Target, a DUF2693 domain-containing protein from Rikenellaceae: MKRNDLQMIMRRAWTIARTTGKTFNICLVKAWSLYRLTQRMRAGVVRFAYEKADGTLRRAAGTLHEVAATIKGTGRPNDALTIRYYDVEADGWRSFKVENFVTVY

Starting binder, a nanobody: QVKLEESGGGLVQAGRSLRLSCAASEHAFGAALLGWFRQAPGKERESVAVIFVRFDLPSYADSVKGRFTISRDNAKKTLYLQMNSLKPEDTAVYYCAAIFLGEGVRFSWGQGTQVTVSS

The site is mostly helical. The binder's CDR1 meets target M10, while CDR2 covers the target's N-terminal stretch and W14. CDR3 lies along target N25, L28, V29, W32 and R36, and the framework reaches target residues including R18, T23 and F24. Numbering is sequential along each chain and follows no antibody scheme.

Every structure and binding outcome here comes from prediction, and none has been measured. Each mutant is built from, and compared with, the best design so far, called the current lead.

## Mutant 1: L101D

Would you keep L101D or drop it?

Result: Drop it; predicted binding suffers badly. L101 in CDR3 rests against target W32, and with aspartate the binder cannot be placed reliably. A short, charged side chain is probably a poor partner for that aromatic ring.

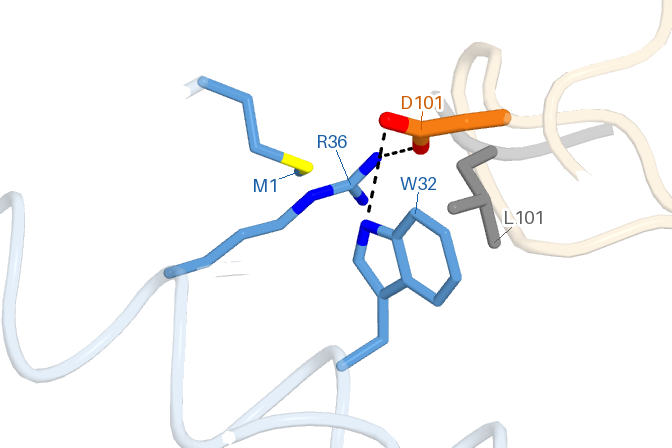
L101D near target M1, W32 and R36, with the old side chain gray, the new one orange and target residues blue. Only one of the repeated predictions is pictured each time, with dashes for its possible hydrogen bonds; a bond that most other predictions lack is treated as absent in the text.

## Mutant 2: L57I

Is L57I a help, a hindrance or neither?

Result: Neither, in the prediction, so the lead stays. This CDR2 side chain trades contact with target Q7 for contact with R3, apparently an even exchange.

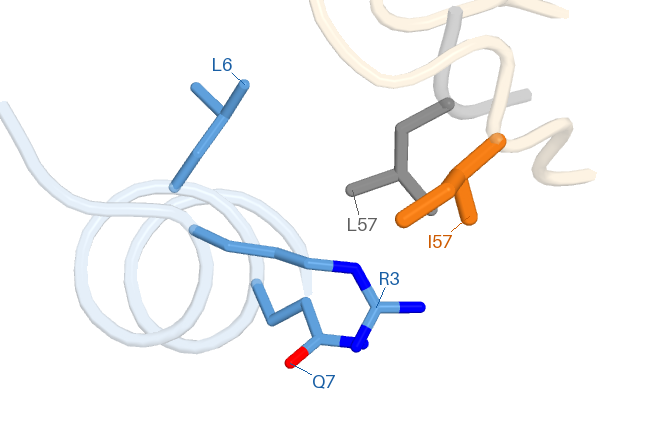
L57I beside target R3, L6 and Q7.

## Mutant 3: R54V and V105L

With R54V and V105L, would the binder hold on more firmly?

Result: No, it is predicted to hold less firmly. In CDR2, R54 grazes target M1, whereas valine finds no lasting partner. In CDR3, L105 keeps valine's contacts with target L28, V29 and W32. Elsewhere, binder D62 loses its salt bridge to target R18, and binder I99 and W109 leave target L28 and N25, respectively. Neither change can be blamed alone.

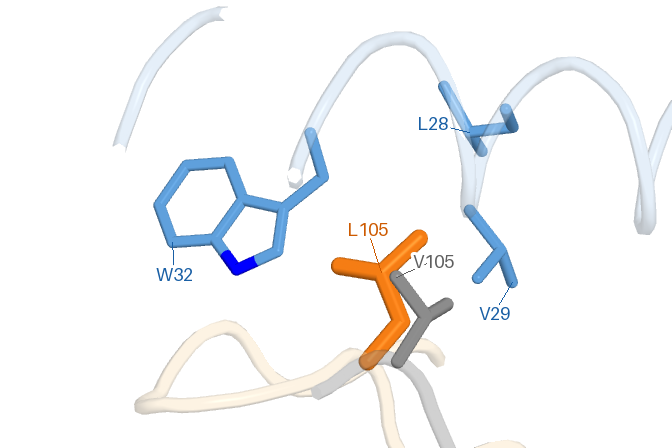
V105L beside target L28, V29 and W32.

## Mutant 4: G102W

How does G102W fare against the current lead?

Result: It is predicted to fare worse. The backbone of G102 in CDR3 hydrogen-bonds to target W32 and R36. Tryptophan keeps only the W32 bond, and its large ring adds no packing that might repay the loss.

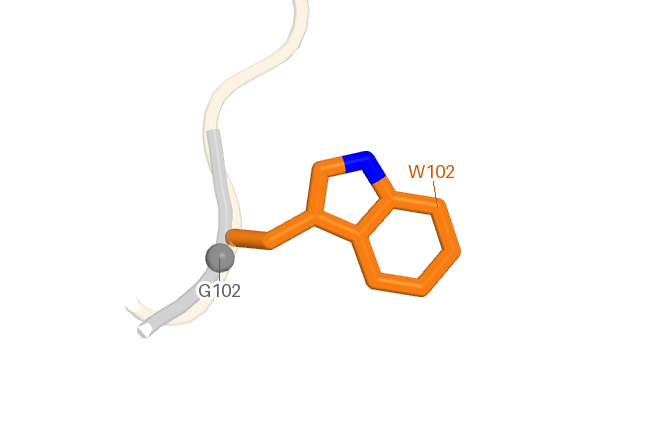
Close-up of G102W.

## Mutant 5: L33S

What does L33S do to the bound state?

Result: The modelled bound state is greatly destabilised. L33 in CDR1 lies against target M10, and the serine mutant has no dependable binding geometry. A small polar group probably cannot replace leucine's hydrophobic cover.

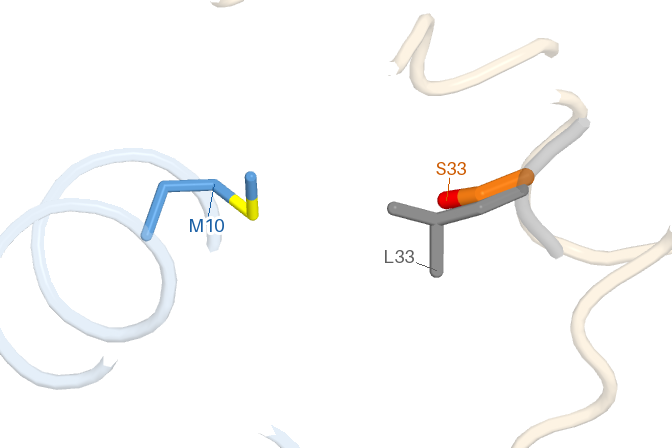
L33S beside target M10.

## Mutant 6: F52I

How would you characterise the effect of F52I?

Result: Very favourable: predicted binding improves greatly, and this becomes the current lead. F52 in CDR2 touches target L6, while isoleucine also reaches Q7 and M10. Binder L33, V50 and S59 gain packing against target L28, F24 and W14, respectively, although binder W109 leaves target N25. The smaller branched side chain may let the surfaces settle closer together.

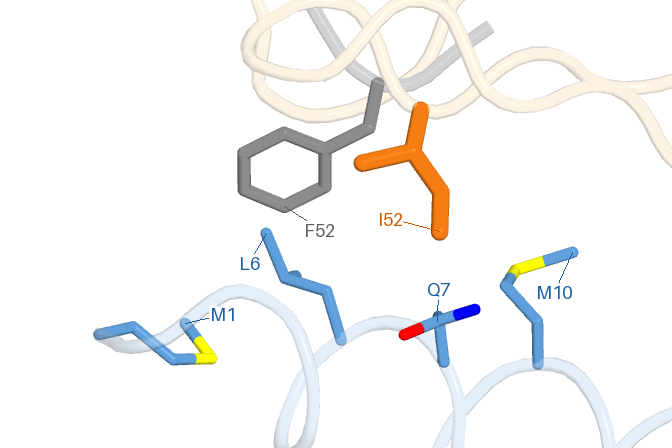
F52I among target M1, L6, Q7 and M10.

## Mutant 7: R54Y

Would you keep R54Y or drop it?

Result: Drop it; predicted binding suffers. In the current lead, R54 hydrogen-bonds to the backbone of target M1. Tyrosine makes no persistent contact, perhaps because its rigid ring cannot position a donor as flexible arginine can.

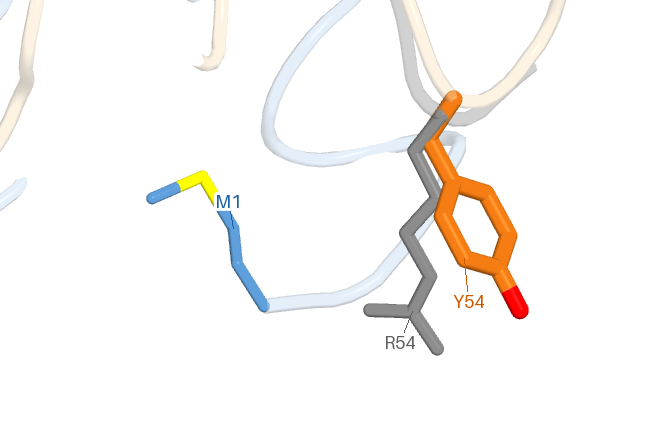
R54Y near target M1.

## Mutant 8: E103L

What is your verdict on E103L: help, hindrance or neither?

Result: Neither, by prediction, and the lead stands. E103 in CDR3 makes a salt bridge and a backbone hydrogen bond with target R36, while leucine only brushes W32 and R36. The charge pair seems to add little, as is common where water competes for both partners.

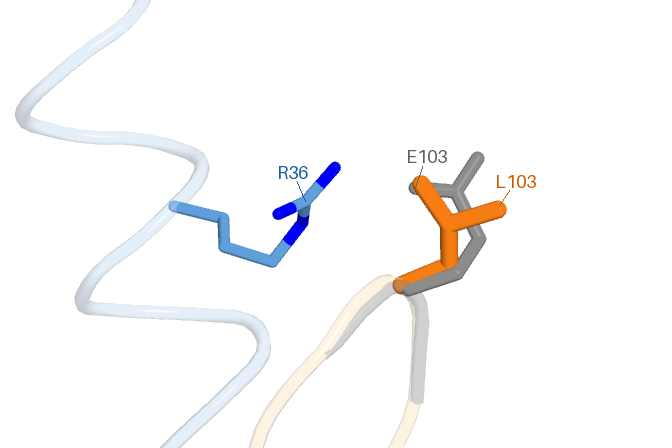
E103L beside target R36.

## Mutant 9: I99D

Would I99D give the binder a firmer hold?

Result: No, the predicted hold is far weaker. I99 in CDR3 sits against target L28, and with aspartate no convincing complex emerges. Burying a carboxylate beside leucine would strip away its water without supplying a polar partner, a likely cause.

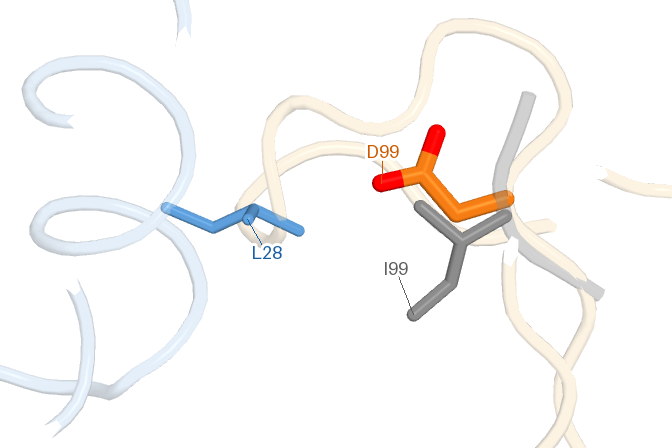
I99D near target L28, with the mutant laid onto the earlier design's pose.

## Mutant 10: R54L

How does R54L compare with the current lead?

Result: It fares worse in the prediction. Leucine's side chain cannot donate arginine's hydrogen bond to the backbone of target M1, and it finds no stable alternative. Together with R54Y, this suggests that the bond is useful.

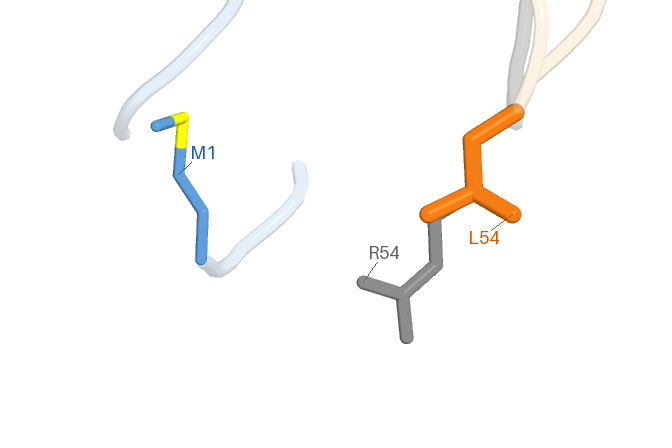
R54L near target M1.

## Mutant 11: G104P

How does G104P affect the bound state?

Result: Its computed stability is about the same, so the lead stays. G104 in CDR3 skims target W32 and R36, and proline keeps no regular contact. Binder E103 loses its backbone bond to target R36, and binder V105 leaves target L28, apparently at little cost.

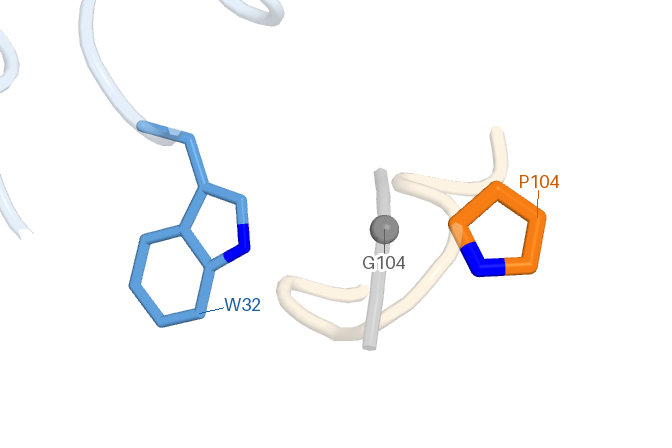
G104P near target W32.

## Mutant 12: S59V and I99F

What is the combined effect of S59V and I99F?

Result: Very unfavourable: predicted binding falls sharply. In the lead, S59 in CDR2 touches and hydrogen-bonds to target W14, and binder I99 meets target L28. The mutant's placement is uncertain. Valine lacks the hydroxyl and phenylalanine may crowd its neighbours, so either or both could be responsible.

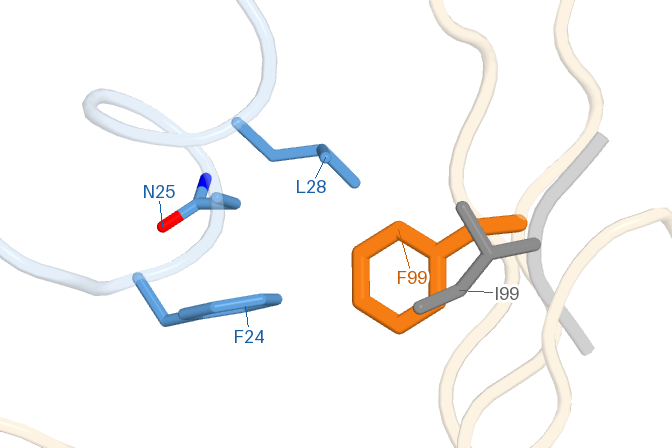
I99F near target F24, N25 and L28.

## Mutant 13: V50L and G104W

Would you keep or drop the pair V50L and G104W?

Result: Drop it; predicted binding suffers severely. In CDR2, L50 meets target M10 and F24 just as valine does. W104 only grazes target W32, losing glycine's faint touch on R36, and binder I52 leaves target Q7. These modest shifts do not explain so large a fall or single out either change.

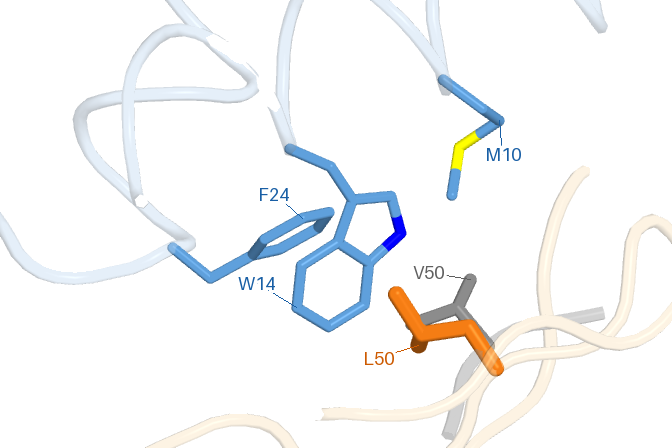
V50L among target M10, W14 and F24.

## Mutant 14: L33I

Does L33I help, hinder or do neither?

Result: It is a major hindrance to predicted binding. Binder L33 now spans target M10 and L28. Isoleucine keeps only M10, and binder I52 loses target Q7. Since these side chains are isomers, shape is the likely issue: branching next to the backbone may put the bulk out of reach of L28.

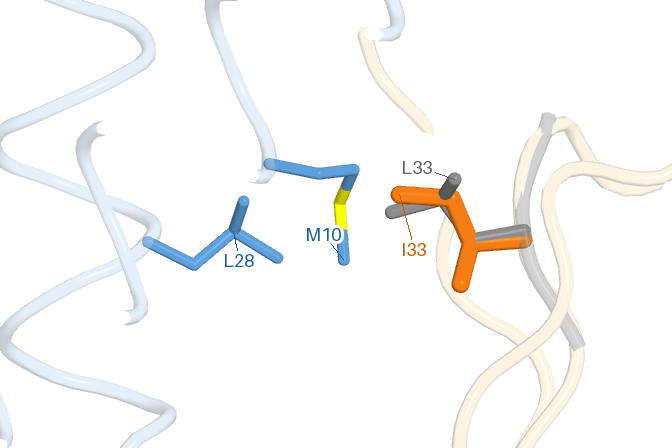
L33I beside target M10 and L28.

## Mutant 15: D56G and L57I

With D56G and L57I, would the binder grip more firmly?

Result: Yes, it is predicted to, and both changes enter the current lead. Position 56 in CDR2 has no consistent target contact before or after, I57 retains leucine's packing on target R3 and Q7, and binder F55 loses target K2. The contacts do not explain the gain. Glycine may ease the loop's turn, but L57I has been tried alone only in an earlier lead, so the credit stays with the pair.

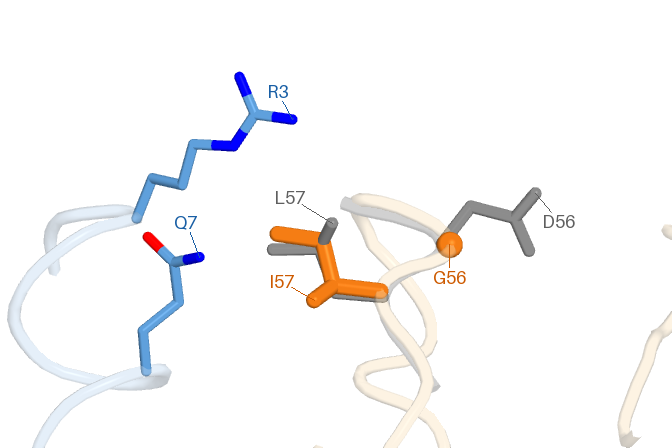
D56G and L57I with target R3 and Q7.

## Mutant 16: S59P and G102Q

How does the mutant with S59P and G102Q fare?

Result: It is computed to fare worse. Proline gives up serine's hydrogen bond and packing with target W14. Binder S47 and A61 also leave that ring, and binder R54 loses its bond to target M1. Q102 keeps glycine's backbone bond to target W32. The contacts cast suspicion on proline, though this pair cannot establish that.

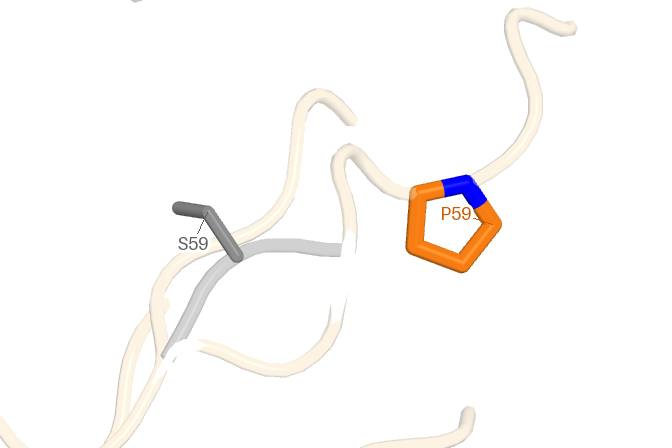
S59P, with the old binder laid onto the new pose.

## Mutant 17: L33F

What is the impact of L33F on the bound state?

Result: The modelled bound state is stabilised, and this becomes the current lead. Phenylalanine retains leucine's contacts with target M10 and L28 and adds L6 and I9, while binder I52 leaves target M10. The ring appears to fill a hydrophobic patch that leucine covers in part, and serine and isoleucine cover poorly.

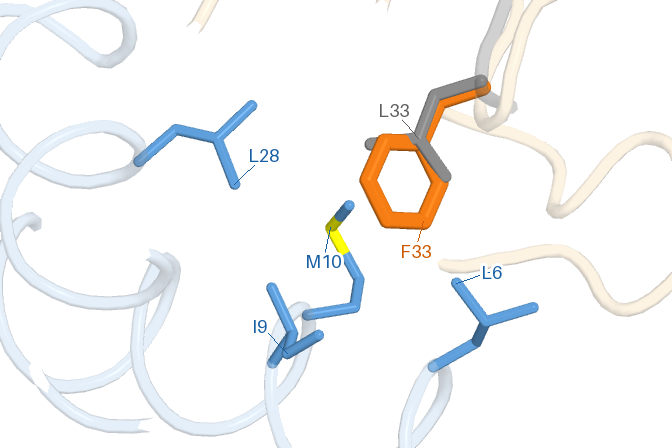
L33F among target L6, I9, M10 and L28.

## Mutant 18: G102Q

How would you characterise G102Q on its own?

Result: Neutral: predicted binding is essentially unaltered, and the lead stays. The bond to target W32 uses the binder's backbone, which glutamine supplies as glycine does. This points further to S59P as the liability in the earlier pair, although the lead has since changed.

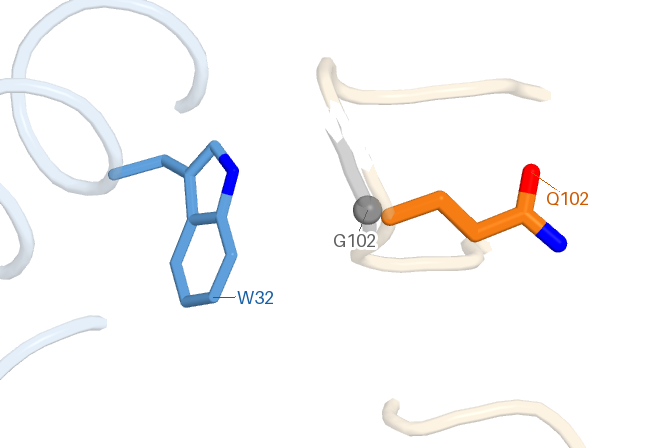
G102Q beside target W32.

## Mutant 19: F107T

Would you keep F107T or drop it?

Result: Either way; predicted binding hardly shifts, and the lead keeps F107. This CDR3 ring contacts target N25 and L28, whereas threonine reaches only N25. Binder F33 trades target L6 and I9 for F24, binder F37 gains target T23 and N25, and binder E44 loses T23. The gains may offset the losses.

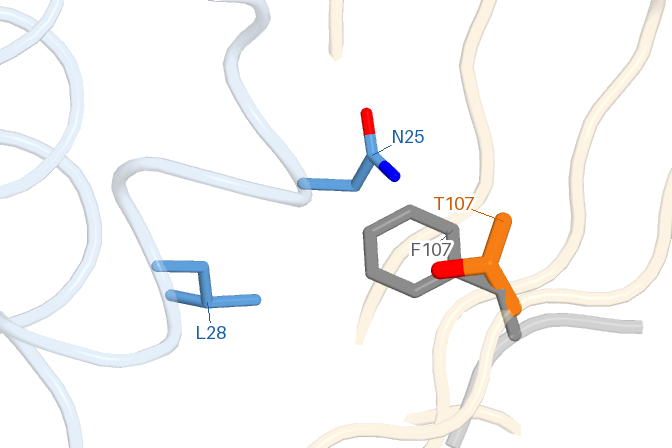
F107T beside target N25 and L28.

## The best design

The best design carries L33F, F52I, D56G and L57I. It is predicted to bind far better than the starting nanobody, with a confidently modelled interface.

Final sequence: QVKLEESGGGLVQAGRSLRLSCAASEHAFGAAFLGWFRQAPGKERESVAVIIVRFGIPSYADSVKGRFTISRDNAKKTLYLQMNSLKPEDTAVYYCAAIFLGEGVRFSWGQGTQVTVSS

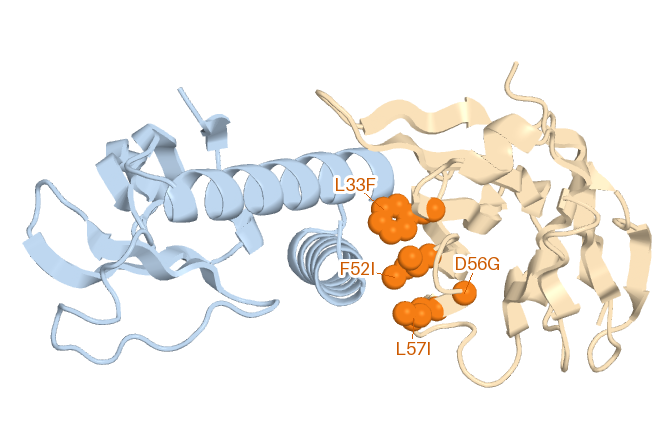
The final complex, with the target pale blue, the binder pale orange and side chains that differ from the start as orange spheres.

## What this target wants

The predictions favor closely fitted hydrophobic side chains over target L6, I9, M10 and L28. Of the residues tried, phenylalanine does best at binder position 33 and isoleucine at 52, with V50 alongside covering target M10 and F24. Fit seems to matter more than size, since gaining a ring helps at 33 and losing one helps at 52. In CDR3, they favor keeping aliphatic I99, L101 and V105 against the surface formed by target L28, V29 and W32.

Around this core, they favor hydrogen bonds from binder R54 to the target's M1 backbone and, less certainly, from binder S59 to target W14, along with G56 and I57 as a pair. Binder positions 102, 103, 104 and 107 each tolerate a substitution without predicted gain.

The changes to avoid, by these predictions, are aspartate at 99 or 101, serine or isoleucine at 33, tyrosine or leucine at 54, and tryptophan at 102. Enlarging 50, 99 or 105 is also suspect, though that evidence comes only from paired changes.